Side-chain swaps in a minibinder against a Kurthia sibirica dehydratase domain

The target, from a FAS1-like dehydratase domain-containing protein: MRIRFHVMLLNWREIQMLKKYLKQWSKPQRHTIQATLVEKLNGVLNLQTHTISPTLPIVFDYGTIAGLPLPLPGLIHGSQRIHYYKKLAIDDKVDCQYCVNSFELKEGKKGQIGLATLLYRGFDVHGDIIYEMESVLILSKMYMERNLKNDS

The starting binder, 92 residues long: MEIEEAIEKIKEVYKDFDEEYQEMFEKWAELLKSKDGKEIIAKVLKKYIGAEEFELSGIVPESIKDEEDKKDYKLKKNALLLAQEIAEQELQ

Folding the sequences together gives this model.
């Protein structure tokens, strides 16, 4: 997945702007499940060729939400959950979109951290849901201040 | 990209977090680098092929009661998340 940086001058106050975008969905991005993508992922995960990894949806591009600087480079993935309503197969077309479902600040020993829960959905060509996925991303104040300064 | 190189890149992110995150990452990286690490991760992942529900988290099945087995389960599930992050970097 290519990491896209949407430039904002972010300080810790600007991170709280994630609450502004809660439950706003990205414009869907359509992806075709190519055998080559499946083979590449399986190679890294040590799975047999043509097996559909249950983690495949994690690698799709879920689009962007204008003004929202996620995903930021260097975020920690805290957890991942995926619920399948239907199975995926090679050559399936999947309309992918995401939103920020919740955001909270927590106090860490090295400063505040942010916990962003992202919700992802994949739909088939008929508009029926295939899966719903949830990620928890962990944001450090130090990292964002350092990386945003370097990327602006 | 080599696995060791990817691990070092991801490790830099963890340096900005509390020591418990860094210790966790080191355990995951150690497992992933071990002789059996990739096979163990693949074995865990294979249990979920075709399943309706998949989770990479610290939640432990009720059938696992021994505390050391719980720690081992959590370690393997979280190392799979690290392997997935490495896979995403290689698929660029």
């Amino acid at each position: 997945m290519r990491i896209r940086f949407h430039v904002m001058l972010l300080n810790w106050r600007e991170i709280q702007m994630l609450k502004k975008y809660l439950k706003q969905w990205s414009k869907p991005q359509r992806h075709t499940i190519q055998a080559t993508l499946v083979e590449k992922l399986n190679g890294v995960l040590n799975l047999q060729t043509h097996t559909i990894s249950p983690t495949l949806p994690i690698v799709f591009d879920y689009g962007t939400i204008a003004g929202l600087p996620l995903p930021l480079p260097g975020l920690i993935h805290g957890s991942q959950r995926i619920h399948y309503y239907k199975k995926l197969a090679i050559d399936d077309k999947v309309d992918c979109q995401y939103c920020v479902n919740s955001f909270e600040l927590k106090e860490g020993k090295k400063g505040q951290i942010g916990l962003a829960t992202l919700l992802y959905r994949g739909f088939d060509v008929h508009g029926d849901i295939i899966y719903e996925m949830e990620s928890v991303l962990i944001l450090s104040k130090m990292y964002m201040e350092r990386n945003l300064k370097n990327d602006s | 990209m080599e696995i060791e190189e990817a691990i070092e890149k991801i490790k830099e992110v963890y340096k900005d977090f509390d020591e418990e995150y860094q210790e966790m990452f080191e355990k995951w990286a150690e497992l992933l680098k071990s002789k059996d690490g990739k096979e163990i991760i693949a074995k865990v992942l294979k249990k979920y092929i075709g399943a309706e529900e998949f989770e990479l988290s610290g939640i432990v099945p009720e059938s696992i009661k021994d505390e050391e087995d719980k720690k081992d389960y959590k370690l393997k599930k979280n190392a799979l998340l690290l392997a997935q992050e490495i896979a995403e970097q290689e698929l660029q």

The site spans a target strand around Gln80 to Tyr84, a helical face including Leu45, Thr55 and Ile58, and a nonpolar patch around Ile76 and Ile138. All structures and outcomes are predictions, untested by experiment. Each mutant is compared with the reference, the best design so far. Swapped residues belong to the binder, and the partners they touch to the target.

The first mutant combines Lys9Phe, Trp28Arg and Glu52Ser. Only Glu52 holds a steady contact, pairing backbones with target Tyr84. Predicted affinity is far lower, and no reliable pose emerges. Losing Trp28 might disturb the binder's fold, but the contacts offer no explanation.

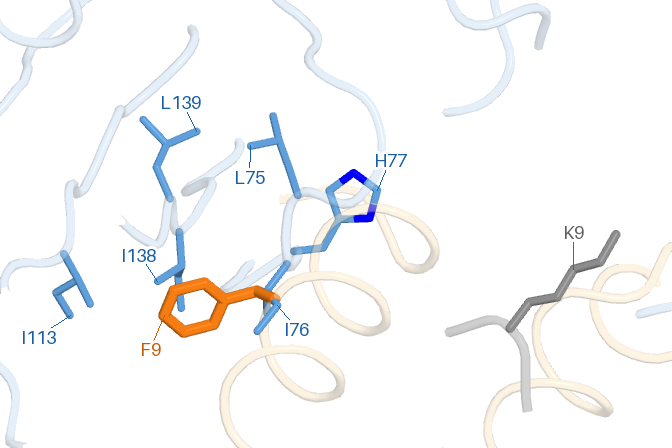
Lys9Phe overlaid on the reference pose near target Ile76 and Ile138, with the old side chain gray, the new orange and target residues blue. Throughout, dashed lines are the polar contacts of just the one model drawn; the text counts only contacts that most of the models share.

Ala51Gly, Leu81Arg and Glu90Asn alter residues that respectively graze target Tyr84, rest on His77 and Gly78, and meet Val44. The mutant is predicted to weaken binding sharply. Its placement is uncertain; arginine may be hard to bury where leucine sat.

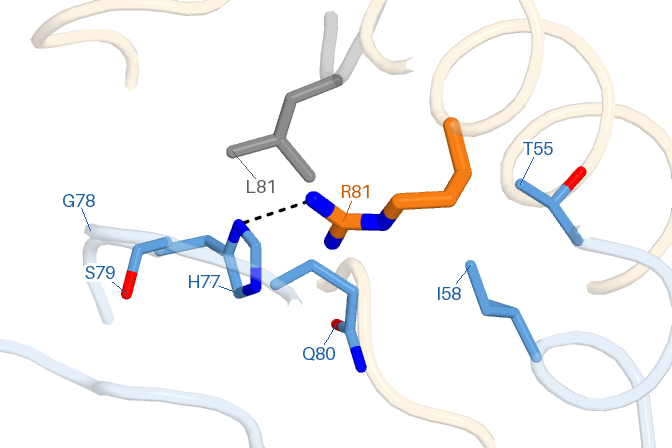
Leu81Arg beside target His77 and Gly78.

Glu53Asp and Gln84Asn shorten two side chains. Glu53 hydrogen-bonds to target His83, while Gln84 bonds to Thr55 and lies against Ile58. Affinity is expected to fall steeply. No dependable pose remains to show why such conservative swaps fare this way.

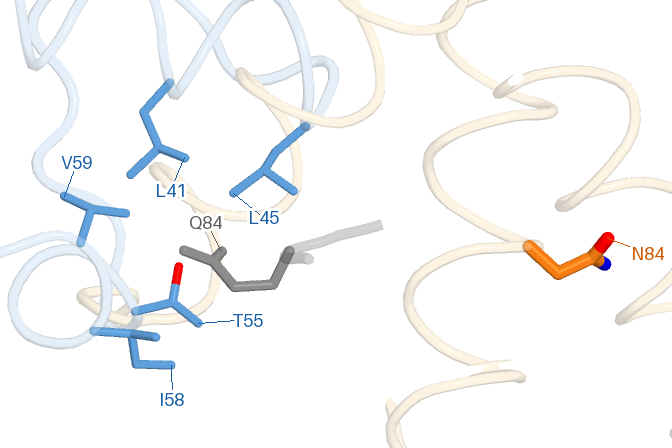
Gln84Asn overlaid on the reference pose near target Thr55 and Ile58.

Next come Lys15Arg, Phe17Ile and Gln22Arg. Lys15 makes a backbone hydrogen bond with target Lys110, which Gln22 brushes, and Phe17 nestles among Ile76, Ile113, Ile138, Leu139 and Ser140. The mutant is far inferior by the score and cannot be placed with confidence. Isoleucine may underfill the ring's pocket.

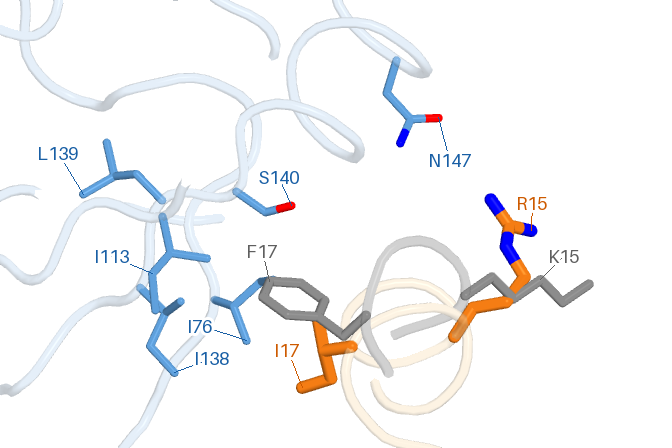
Phe17Ile and Lys15Arg near target Ile76, Ile113 and Ile138.

Asp16Glu accompanies Lys76Val. Asp16 touches target Met142 and forms a salt bridge with Arg146, whereas Lys76 has no lasting partner. The pair is predicted to strengthen binding and becomes the reference. Glu16 keeps both contacts and adds a hydrogen bond to Ser140, plausibly through its longer reach. Val76 makes no steady contact but could contribute indirectly.

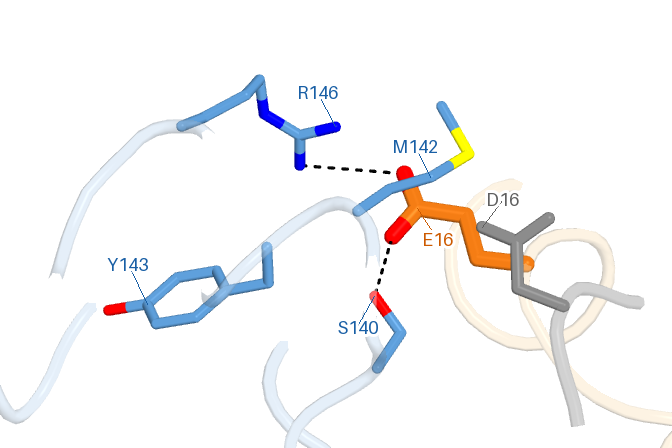
Asp16Glu with target Ser140, Met142 and Arg146.

Tyr14Lys and Glu85Leu replace a ring lying on target Ile76 and an acid bonded to the backbone of His77. Predicted affinity drops greatly. The binder shifts, leaving Lys14 without a partner and Leu85 against target Ile3. The lost contacts probably helped fix its position.

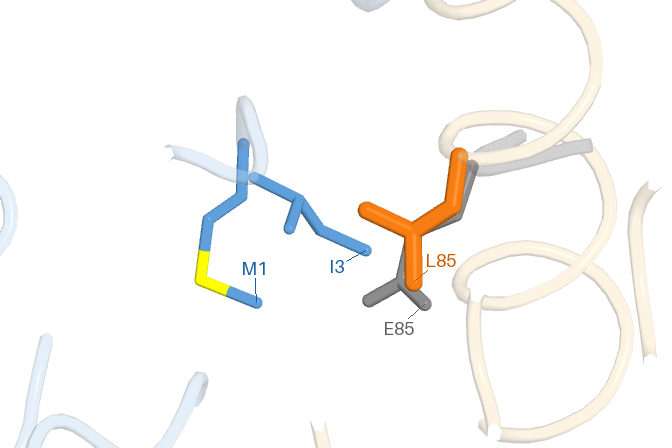
Glu85Leu near target Met1 and Ile3, with the earlier binder overlaid on the mutant's pose.

Glu53Asp and Gln84Asn return, now with Glu88Lys. In the reference, Glu53 bonds to target His83, Gln84 lies on Thr55 and Ile58, and Glu88 bonds to His77. This combination is expected to enhance affinity, and all three swaps are carried forward. Asp53 retains its bond, Asn84 bonds to Thr55 and Gln80, and Lys88 rests on Val59. The earlier loss with the same pair thus seems to depend on context, whether Lys88 or the updated reference.

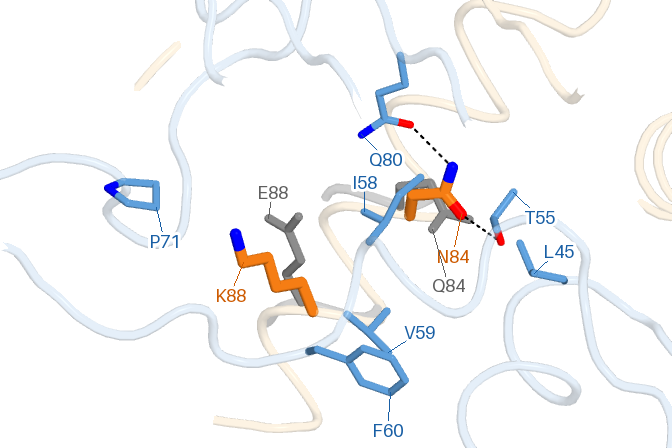
Gln84Asn and Glu88Lys near target Thr55, Val59 and Gln80.

Ile41Lys and Leu80Met change residues at the fringe of target Leu45, and Asn84Arg replaces the partner of Thr55, Ile58 and Gln80. By the score, this mutant is much inferior. It finds no convincing pose, perhaps because two long, charged side chains enter largely nonpolar surroundings.

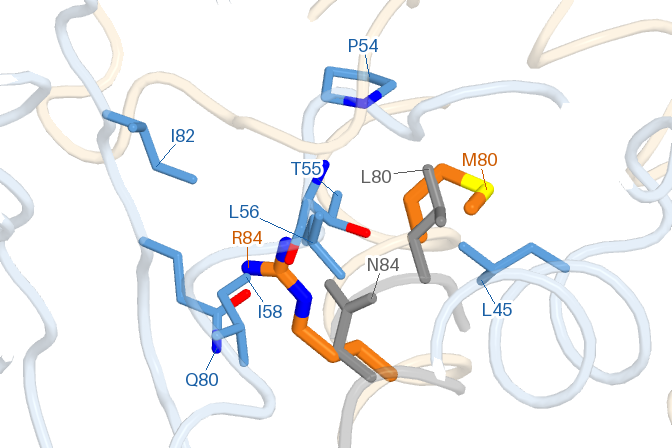
Asn84Arg and Leu80Met overlaid on the reference pose near target Leu45, Thr55 and Ile58.

Phe54Arg is paired with Glu85Tyr. Phe54 covers target Pro54, Thr55 and Ile82 and pairs backbones with Ile82; Glu85 bonds to Gly74 and His77. Binding is predicted to weaken markedly. Arg54 only skims Ile82 and His83, while Tyr85 bonds to the Leu75 backbone instead. Losing both ring packing and strand pairing is a likely cost.

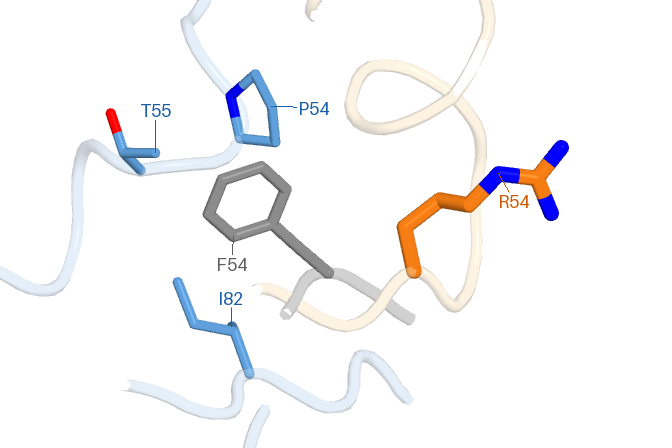
Phe54Arg beside target Pro54, Thr55 and Ile82.

Tyr14Trp, Leu45Lys and Leu56Asn follow. Tyr14 meets target Ile76, binder Leu45 sits against target Leu45, Leu47 and Pro54, and Leu56 pairs backbones with Gln80. Predicted affinity is much lower, with no trustworthy pose. A charge within the leucine cluster is one plausible cause.

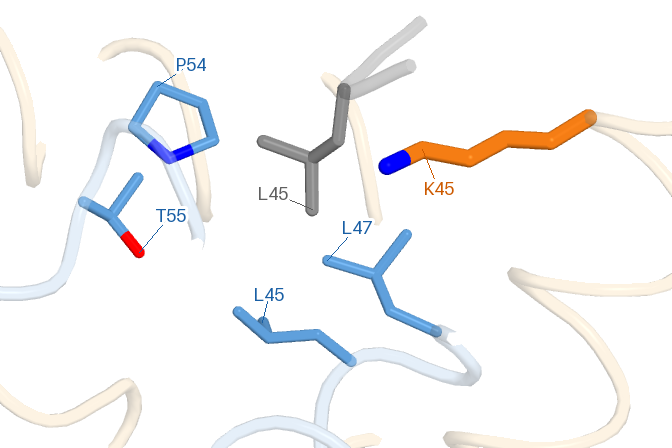
Binder Leu45Lys overlaid on the reference pose near target Leu45, Leu47 and Pro54.

Glu85Trp, Ile86Met and Gln89Glu all lie in the fourth helix. Glu85 bonds to target Gly74 and His77, Ile86 has no steady partner, and Gln89 brushes Pro73 and Gly74. The swaps are expected to reduce affinity greatly. Trp85 leans on Pro73, Met86 grazes Val44, and Glu89 lacks a stable contact. The new packing apparently cannot replace the glutamate's hydrogen bonds.

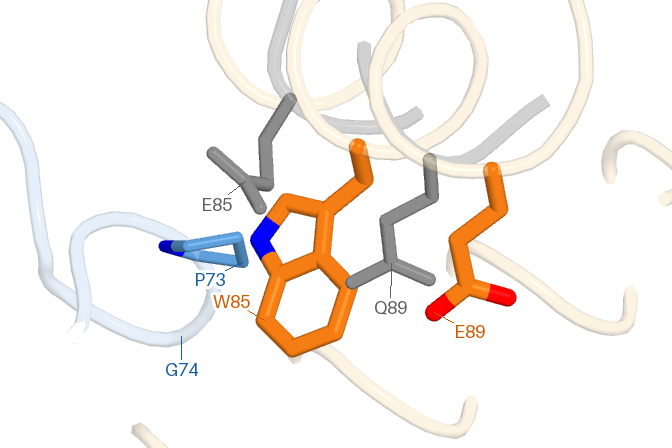
Glu85Trp and Gln89Glu near target Pro73 and Gly74, with the earlier binder overlaid on the mutant's pose.

Lys11Arg, Glu55Asp and Asn84Ile are tested together. Lys11 has no regular partner, Glu55 lies along target Arg81, and Asn84 bonds to Thr55 and Gln80 while touching Ile58. Predicted affinity is higher, making this the reference. Arg11 remains unengaged, Asp55 stays on Arg81, and Ile84 packs against Thr55 and Ile58 without the hydrogen bonds. Nonpolar contact may suffice there, though no swap is isolated.

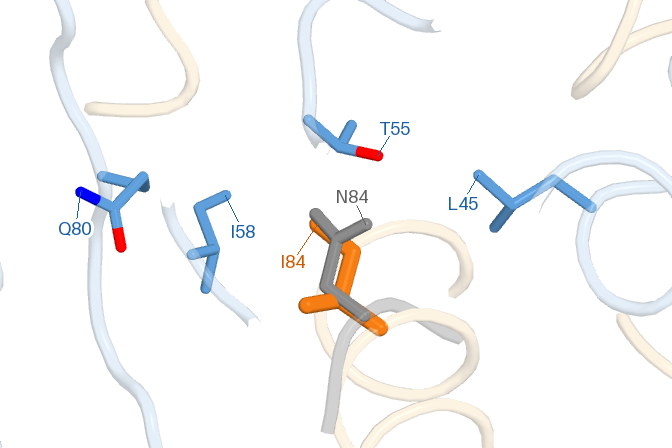
Asn84Ile near target Thr55, Ile58 and Gln80.

Phe17Val, Glu52Trp and Ala87Asp change the occupant of the target's Ile76 pocket, the backbone partner of Tyr84 and a neighbor of Val44. The mutant is inferior by the score. Of the pocket residues, Val17 reaches only Ile76; Trp52 spreads along Tyr84 to Lys87, and Asp87 meets Leu41. The tryptophan's added contact seemingly cannot offset an emptier pocket and a charge beside leucine.

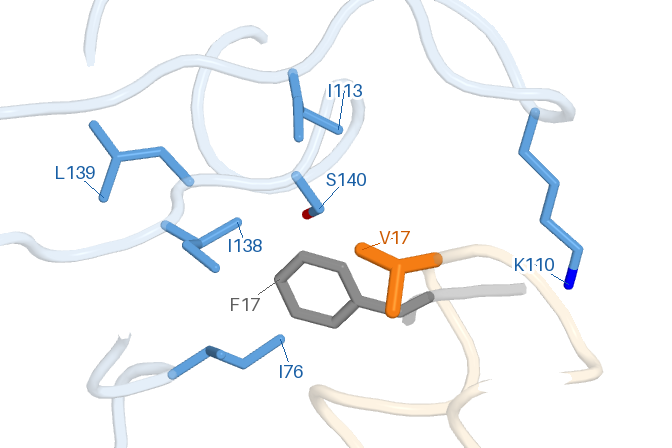
Phe17Val near target Ile76, Ile113 and Ile138.

Glu16Asp comes with Ile49Lys. Glu16 engages target Ser140, Met142 and Arg146, while Ile49 lightly touches Thr51 and Pro54. The pair is predicted to weaken binding substantially. Lys49 rests on Thr51, and Asp16 scarcely reaches its partners, suggesting that length matters.

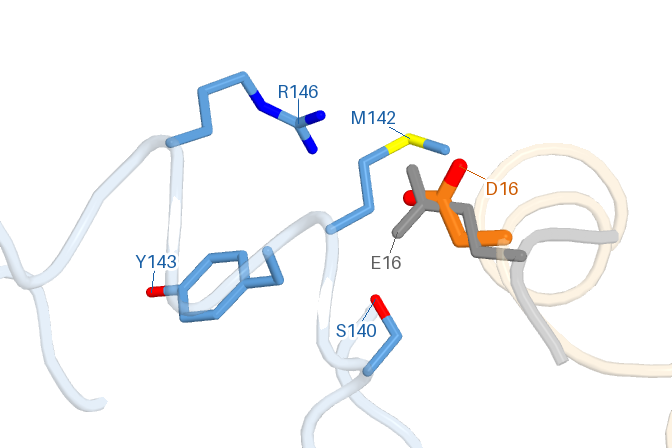
Glu16Asp with target Ser140, Met142 and Arg146.

Phe17Gln, Asp18Gln and Phe54Trp alter residues lying in the target's Ile76 pocket, against Lys110, and over Pro54, Thr55 and Ile82, respectively. Expected affinity falls a long way. Gln17 leaves the pocket and Gln18 moves onto Ile76, whereas Trp54 preserves the old contacts. This points toward the loop swaps, since polar glutamine suits a greasy pocket poorly.

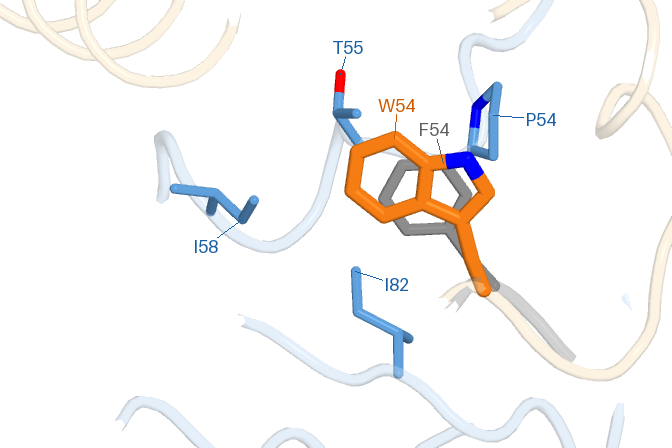
Phe54Trp against target Pro54, Thr55 and Ile82.

Glu16Asp recurs with Ile49Arg and Ile84Gln. Glu16 bonds to target Ser140 and Arg146, Ile49 skirts Thr51, and Ile84 sits on Thr55 and Ile58. Predicted affinity is far lower. Arg49 and Gln84 gain hydrogen bonds to Thr51 and Thr55, but Asp16 loses its bond and salt bridge. Its shortness may be responsible, although both reversions to aspartate also place a positive charge at position 49.

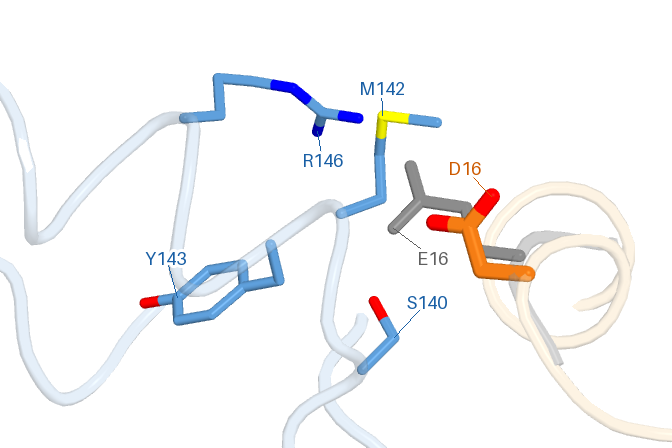
Glu16Asp near target Ser140, Tyr143 and Arg146.

Glu52Asp and Glu90Gln modify the backbone partner of target Tyr84 and a residue at the edge of Val44. Predicted affinity is essentially unchanged, so the reference stands. Asp52 keeps the pairing, which needs no particular side chain, and Gln90 only brushes Lys40 and Val44.

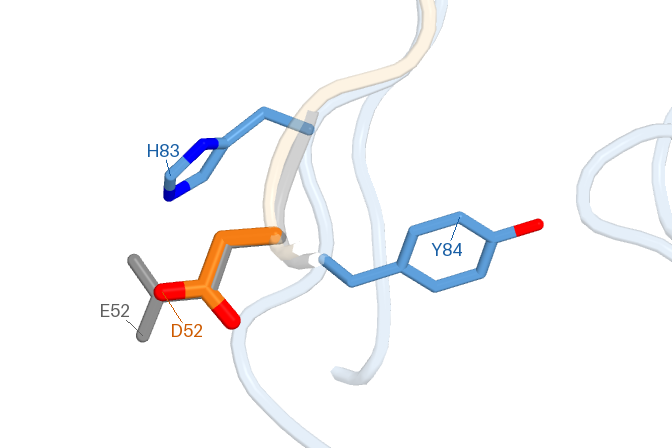
Glu52Asp beside target His83 and Tyr84.

The best design carries Lys11Arg, Asp16Glu, Glu53Asp, Glu55Asp, Lys76Val, Gln84Ile and Glu88Lys. Its interface is modelled with confidence, and its predicted affinity is far above that of the start.

Its sequence: MEIEEAIEKIREVYKEFDEEYQEMFEKWAELLKSKDGKEIIAKVLKKYIGAEDFDLSGIVPESIKDEEDKKDYKLVKNALLLAIEIAKQELQ

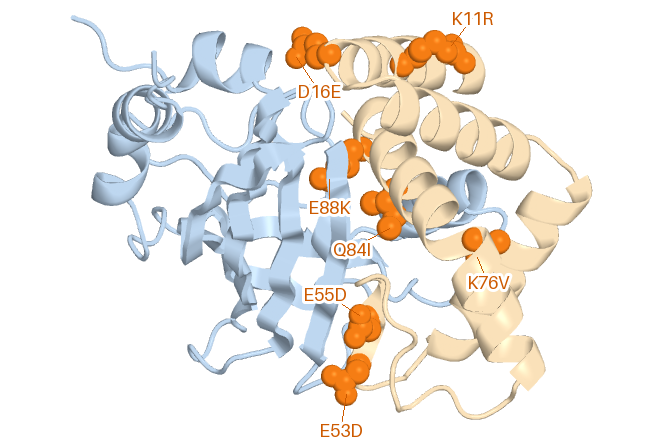
The final complex, with the target pale blue, the binder pale orange and changed side chains as orange spheres.

With the caution that every swap was tested in company, the predictions favor a binder with Phe17 filling the target's Ile76 pocket, Tyr14 alongside, and glutamate at 16 reaching target Ser140 and Arg146. Binder residues 52, 54 and 56 pair backbones with the target strand, with an aromatic ring at 54 covering target Pro54 and Ile82. Nonpolar side chains at binder positions 45, 81, 84 and 91 meet target Leu47, His77, Ile58 and Leu41, respectively, while Glu85 hydrogen-bonds to target His77. The predictions disfavor smaller or polar residues at 17, positive charges at 45, 49, 54, 81 or 84, and hydrophobic or aromatic replacements for Glu85.